# Mutating a minibinder against a Mytilus C-type lectin domain

The starting design is an 83-residue helical minibinder that rests its third and fourth helices against a C-type lectin domain-containing protein from Mytilus mussels. All structures and binding effects here are computed, not measured.

Target: MISTGQTNKRFDLSRLIDCLFIPDSINAACPQGWTNMGGSCYIFNDEKMTWHDAMEWCKSKGGYLAEINDKQESDQLEKVAAGWHVEFFWLGAHDEQTEGVWVWETSQKRLTYTDWYPGEPNSFQGHEEDCLALFSLTSFHWVDYECQKLTNFICESP

Starting binder: QSLRERQEASLKEFIAAAKSPAAEQPAAFAKALEEAKGAGFSEEKRARLQEIADNIMRMYPEGGISDDQEYFLNKVLNAMLPQ

The predicted pose of the binder on its target:
């Protein structure tokens, strides 16, 4: 990925060119405060927020609510989520614009890979559940949840 | 009693087990899963019930689920019933 170990420095760039061939340490690609997993950077946030506030918080850190593109990414996040003793994590998908049409907010793409728990998504008891979450009781498979609920969330950055 | 009514009753017992104190939950869930077998739930659905029970006991080692968790449990379990 990118060179490592050089922070807060106002060094002459010409001196740093000699260091371009120093091997980067593995896991040096993520910004400070982010954790590298499988080539992307993530934050599992301990604070609880609505879906929209969580989205804005991730943006303020240079990222977005996590978007899951394949099974490998899903399995990795699920493993880490299982180590947290929390009920839900927001992800970056919703169907707020058109009911039943789920899209990733940042990429603006319809979902192709999904990990919906069997029977999800659904409009249980007439509640509007337009936002995607991981749920601990379904082993962090996907459920739809009310966007105004306060819960934990996962940010991602390239 | 219809199949659906037996299955609904079985799921109510499962939810009651989820609301039980932690010390009672292993036995309560075991009983609820036997009742689910007798109520005609498939092996696949009973495996999902067992997984949820295991997650509840792991997440709430002191017992009981919250009202929000009960809501979501009902949401997930209701999807197991025939239409």
């Amino acid at each position: 990925m990118i060179s490592t170990g050089q922070t807060n420095k106002r060094f002459d760039l010409s001196r740093l060119i000699d260091c371009l061939f120093i091997p980067d340490s593995i896991n040096a690609a993520c910004p400070q405060g982010w954790t590298n997993m499988g080539g992307s950077c993530y934050i599992f946030n301990d604070e609880k927020m609505t879906w929209h506030d969580a989205m804005e918080w991730c943006k303020s850190k240079g990222g977005y609510l996590a978007e899951i593109n394949d099974k490998q990414e899903s399995d990795q996040l699920e493993k880490v989520a299982a180590g947290w003793h929390v009920e839900f994590f927001w992800l970056g998908a919703h169907d707020e614009q058109t009911e039943g049409v789920w899209v990733w907010e940042t990429s603006q793409k319809r979902l192709t890979y999904t990990d919906w728990y069997p029977g999800e998504p659904n409009s249980f008891q007439g509640h509007e559940e337009d936002c995607l979450a991981l749920f601990s009781l379904t082993s962090f498979h996907w459920v739809d949840y009310e966007c105004q609920k306060l819960t934990n969330f996962i940010c991602e950055s390239p | 009693q219809s199949l659906r009514e037996r299955q609904e009753a079985s799921l109510k017992e499962f939810i009651a087990a989820a609301k039980s104190p932690a010390a009672e939950q292993p036995a309560a869930f075991a009983k609820a899963l036997e009742e689910a077998k007798g109520a005609g739930f498939s092996e696949e659905k009973r495996a999902r019930l067992q997984e949820i029970a295991d997650n509840i006991m792991r997440m709430y080692p002191e017992g009981g689920i919250s009202d929000d968790q009960e809501y979501f449990l009902n949401k997930v379990l209701n999807a197991m019933l025939p239409q």

Binder helix 3 runs along the target's S136–S139 loop. Helix 4 sets F72 against the target's strands, with Y71 and K75 reaching the loop around target F124. Each design is made from the current lead, initially this sequence, and compared with it.

## M59→Y

Binder M59, in helix 3, packs against target H85, V86 and S136. With tyrosine here, predicted binding is flat. The ring keeps S136 and exchanges the other partners for A82 and F140, apparently an even trade.

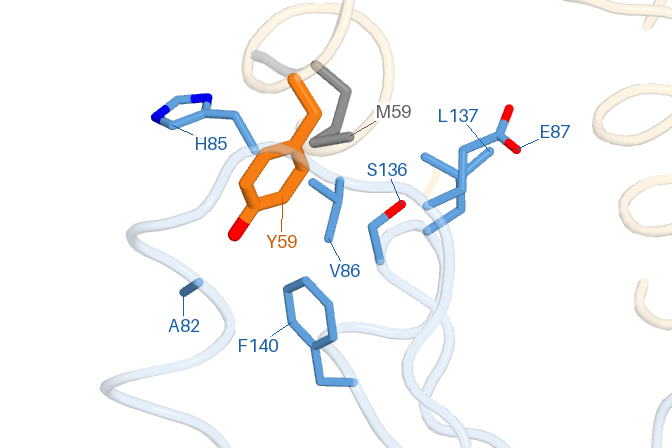
M59→Y near target H85, S136 and F140, with the old side chain gray, the new one orange and target residues blue. In every panel, a dashed line is a polar contact in that particular model; a bond that most other predictions lack is treated as absent in the text.

## A23→E

Binder A23, in helix 2, has no lasting contact with the target. The computed effect of glutamate is neutral. It makes no steady contact either, so its charge probably lies too far away to matter.

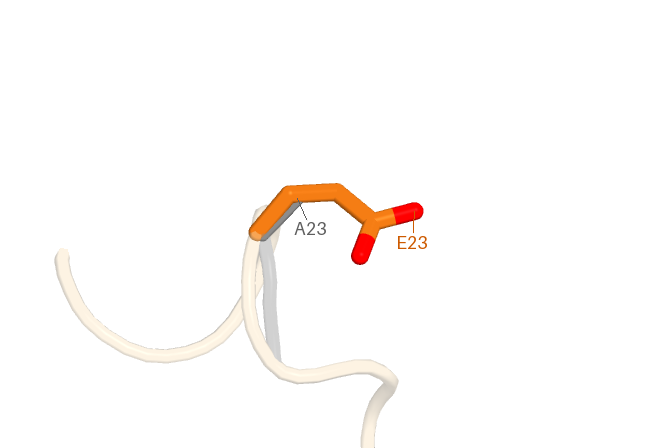
A23→E, with no target residue close enough to draw.

## M59→F

Phenylalanine replaces the methionine lying against target H85, V86 and S136. Affinity is estimated to be close to the current lead's. The ring finds A82, S136 and F140, just as tyrosine does, suggesting that tyrosine's hydroxyl adds little.

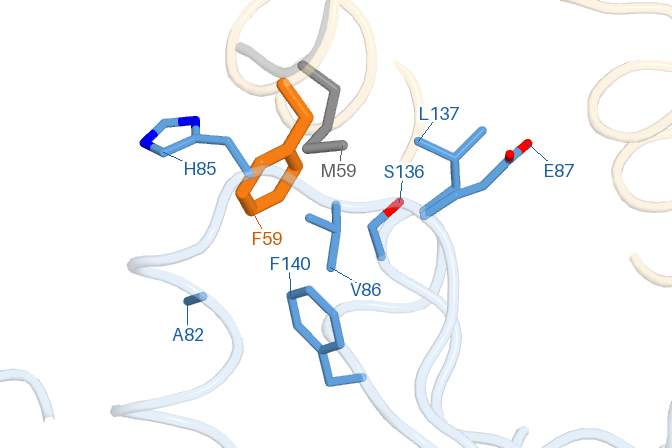
M59→F near target A82, S136 and F140.

## M59→L

The same methionine, beside target H85, V86 and S136, becomes leucine. Relative to the current lead, modelled binding is about unchanged. Leucine keeps only S136, while binder L73 picks up target L137. Touching H85 and V86 seems optional.

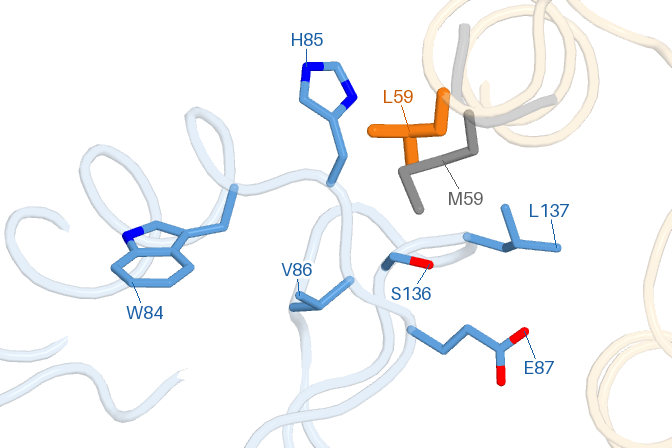
M59→L near target H85, V86 and S136.

## Q69→F

Binder Q69, in helix 4, hydrogen-bonds to target E87 and packs against it. With phenylalanine, predicted affinity is neither gained nor lost to any clear degree. The ring lies against E87, F135 and L137, and that nonpolar contact may offset the missing hydrogen bond.

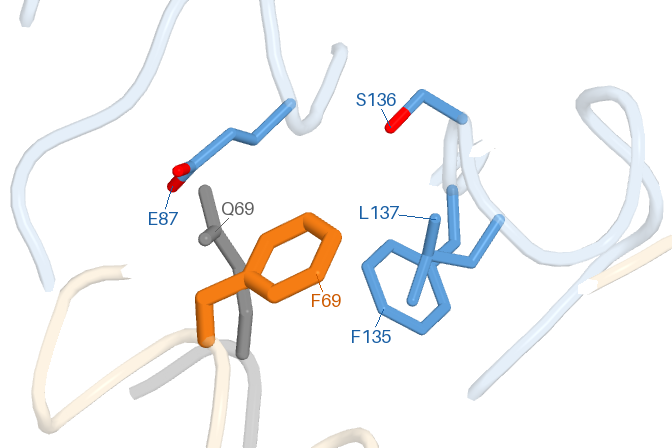
Q69→F near target E87, F135 and L137.

## N55→W

Binder N55, in helix 3, packs against target L137 and hydrogen-bonds to its backbone and to S139. The tryptophan variant is predicted to be strongly affinity-lowering.

W55 touches E87, F135, S136 and L137 and hydrogen-bonds to S136, but both original bonds disappear and the binder shifts. Binder E51 loses target S139, I56 loses L137, and R48 moves from P118 to the L137 backbone. The bulky ring probably cannot fit where asparagine holds the loop.

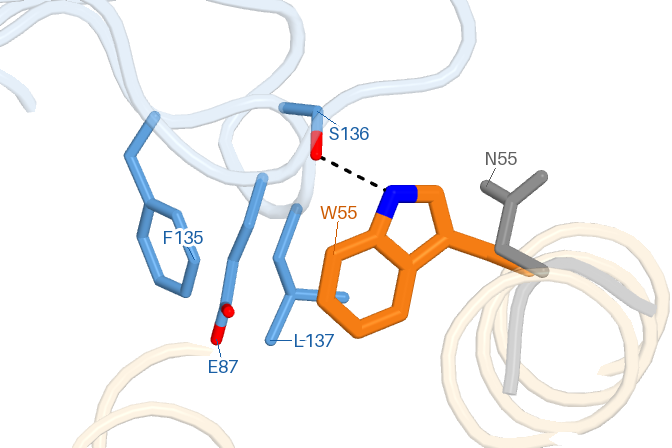
N55→W near target F135, S136 and L137, with the old binder laid onto the new pose.

## K75→V

Binder K75, in helix 4, forms salt bridges with target E120, E129 and D144, hydrogen-bonds to the D144 backbone and packs against N122 and F124. Valine sends predicted binding down.

Only the N122 contact survives, and binder Y71 loses its hydrogen bonds to E129 and the F124 backbone. A short, uncharged side chain leaves the acidic cluster without a partner, which likely explains the drop.

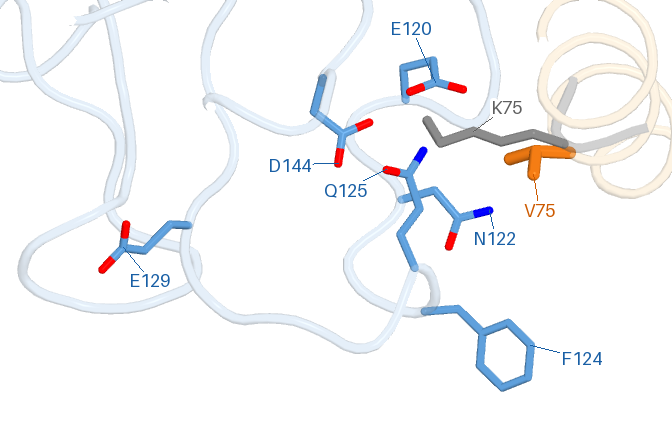
K75→V near target E120, E129 and D144.

## Y60→N

Binder Y60, in the loop after helix 3, hydrogen-bonds to target E87. The computed effect of asparagine is favorable, and this design becomes the current lead.

N60 has no steady target contact, but binder M59 and Q69 now pack against target L137, and Y71 against E129. Removing the ring may let its neighbors settle closer, outweighing an exposed hydrogen bond. Y60→N is carried forward.

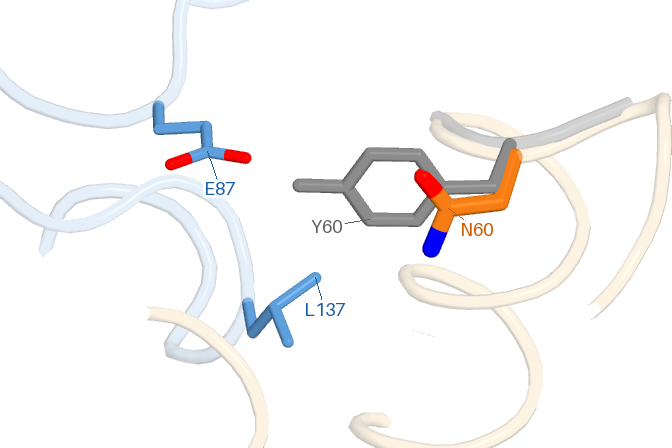
Y60→N near target E87 and L137.

## N55→D

Aspartate replaces the asparagine that bonds to the target's L137 backbone and S139. Affinity is estimated to be far lower than the current lead's.

D55 still touches L137 and bonds to S139, now including its backbone, but the L137 backbone bond is gone. So are the bonds from binder E51 to S139 and Q69 to E87. Aspartate is about asparagine's size but lacks its amide hydrogen-bond donor, so fitting the space seems insufficient.

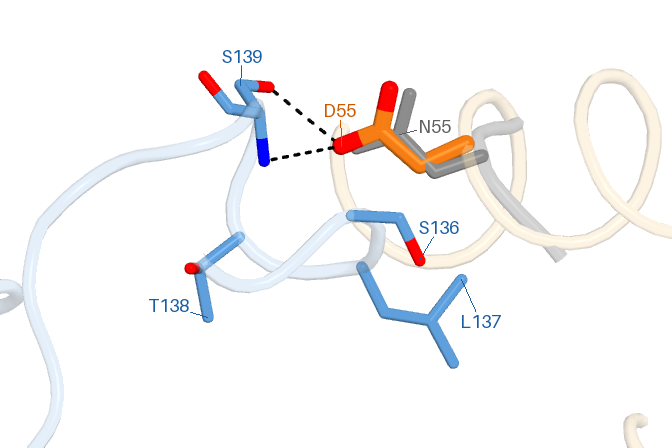
N55→D near target L137, T138 and S139.

## N55→F

N55, with its hydrogen bonds to target L137 and S139, becomes phenylalanine. Relative to the current lead, modelled binding deteriorates sharply.

The ring touches E87, S136 and L137 without hydrogen bonding. Binder M59 loses S136 and L137, and K75 loses its bond to the D144 backbone. All three replacements at 55 give up the L137 backbone bond, making that the likeliest common cause.

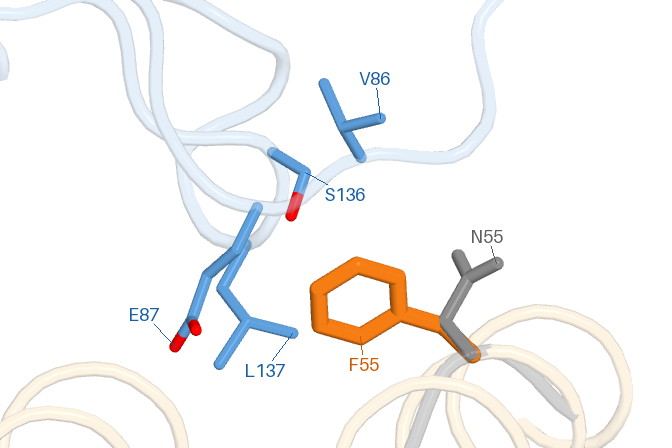
N55→F near target E87, S136 and L137, with the old binder laid onto the new pose.

## I56→V

Binder I56, in helix 3, rests against target L137. Shortening it to valine brings no clear gain or loss in predicted affinity. Valine still reaches L137, which appears to be enough, although binder A79 loses touch with target G119.

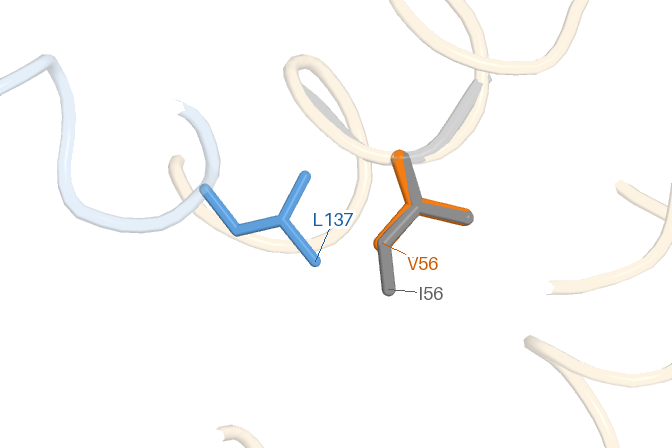
I56→V beside target L137.

## M59→V

In the current lead, binder M59 touches target H85, V86, S136 and L137 and makes a backbone hydrogen bond with H85. The valine variant is predicted to be affinity-lowering.

V59 retains only L137, and binder Q69 loses its bond to E87. Leucine and both aromatics reach S136, so valine may simply be too short. Its branching next to the backbone also suits helices less well.

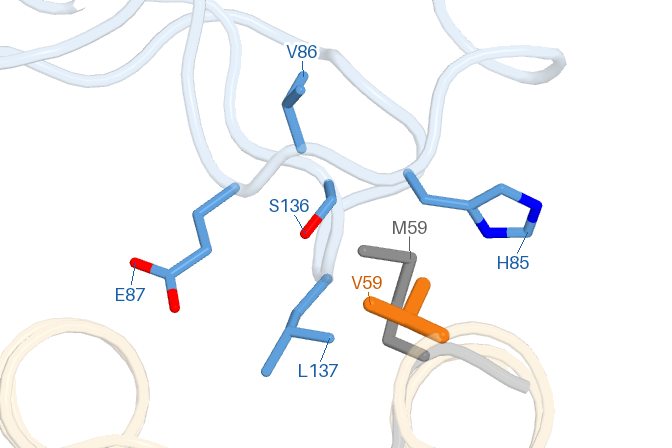
M59→V near target H85, S136 and L137.

## R48→I

Binder R48, in helix 3, lies against target P118. With isoleucine, predicted binding is down. I48 keeps P118 and adds Y117, while binder E51 gains a hydrogen bond to Y117, so the contacts do not explain the loss. Arginine's charge may help near this acidic surface, but that is a guess.

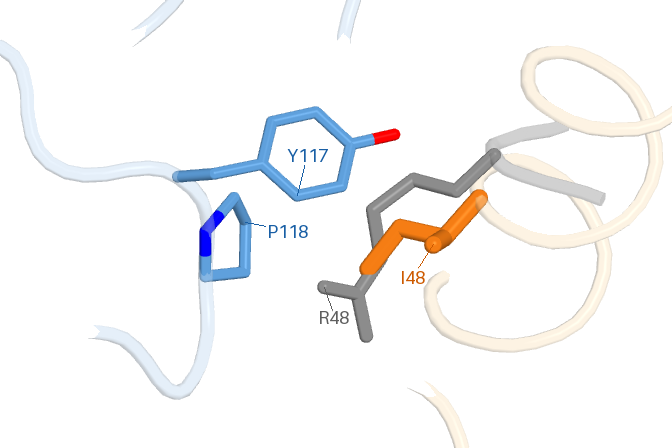
R48→I beside target Y117 and P118.

## M59→Y with N60 present

Tyrosine again replaces M59, which in this background contacts target H85, V86, S136 and L137. The computed effect is neutral. Y59 touches A82, H85, S136 and F140, while binder Q69 loses its E87 bond and A79 leaves G119. Gains and losses apparently balance again, and methionine stays.

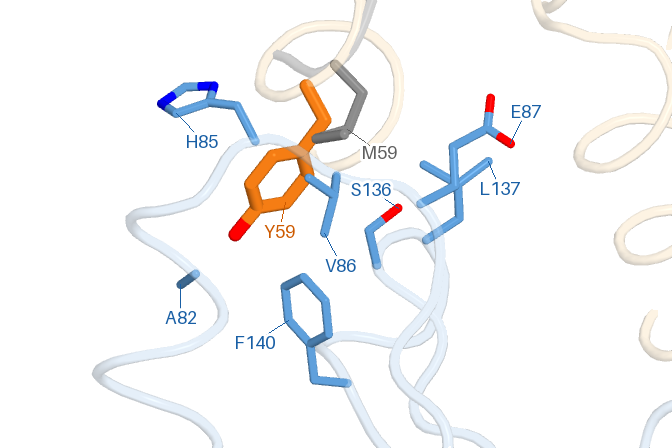
M59→Y near target A82, H85, S136 and F140.

## L3→A

Binder L3, in helix 1, makes no sustained target contact. The alanine variant's affinity is estimated to be close to the current lead's. Alanine also stays clear of the target, consistent with a position outside the interface.

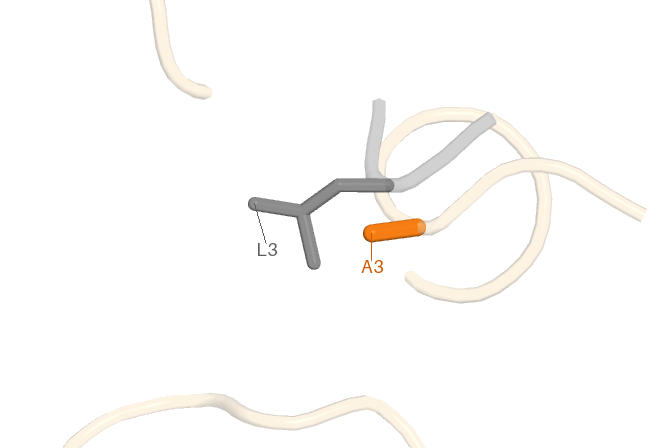
L3→A, with no target residue near enough to show.

## F72→V

Binder F72, in helix 4, packs against target F88, F135, V143 and Y145. With valine, modelled binding improves, and this design becomes the current lead.

Valine keeps the same partners, while binder M59 loses V86 and L137 and Q69 loses its E87 bond. These contacts do not account for the gain. Possibly the hydrophobic patch is shallow and accommodates a compact side chain more comfortably than a ring.

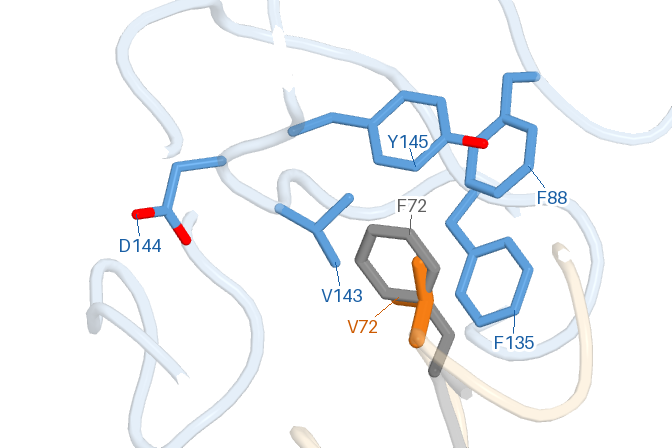
F72→V against target F88, F135, V143 and Y145.

## The resulting design

The best design carries Y60→N and F72→V. It is predicted to bind far better than the start, and its interface is modelled with confidence.

Final binder: QSLRERQEASLKEFIAAAKSPAAEQPAAFAKALEEAKGAGFSEEKRARLQEIADNIMRMNPEGGISDDQEYVLNKVLNAMLPQ

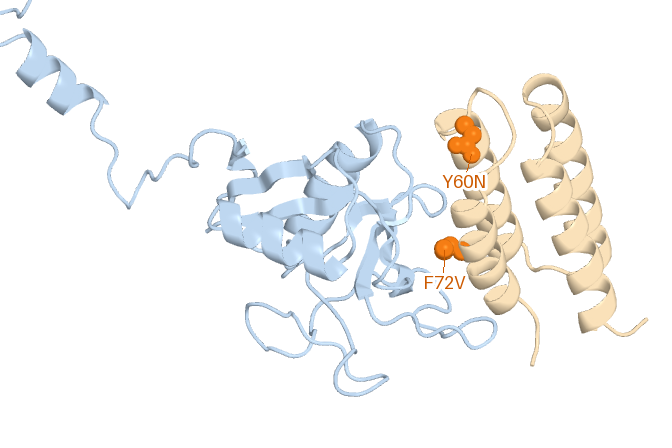
The final complex, with the target pale blue, the binder pale orange and the changed side chains as orange spheres.

## What this target wants from a binder

The predictions favor keeping two polar anchors. Binder N55 offers a small amide to the target's L137 backbone and S139, and both aromatics and aspartate are very costly there. Binder K75 offers a long, positive side chain to target E120, E129 and D144. Beside it, Y71 bonds to target F124, H127 and E129, though it is never mutated here.

Nonpolar positions need a suitable size. Valine is favored over phenylalanine at binder 72, facing the target's hydrophobic strands, and serves about as well as isoleucine at 56. At 59, methionine, leucine and the two aromatics tried are comparable, apparently because each reaches target S136.

Asparagine is favored over tyrosine at binder 60, and hydrogen bonds from 60 or 69 to target E87 look dispensable. Arginine is preferred to isoleucine at 48, while the mutations at 3 and 23 make little difference.

The models argue against giving up the amide at 55, stripping the charge from 75 or shortening 59 to valine. Extra contacts alone are a poor guide here, since both predicted gains come from smaller side chains.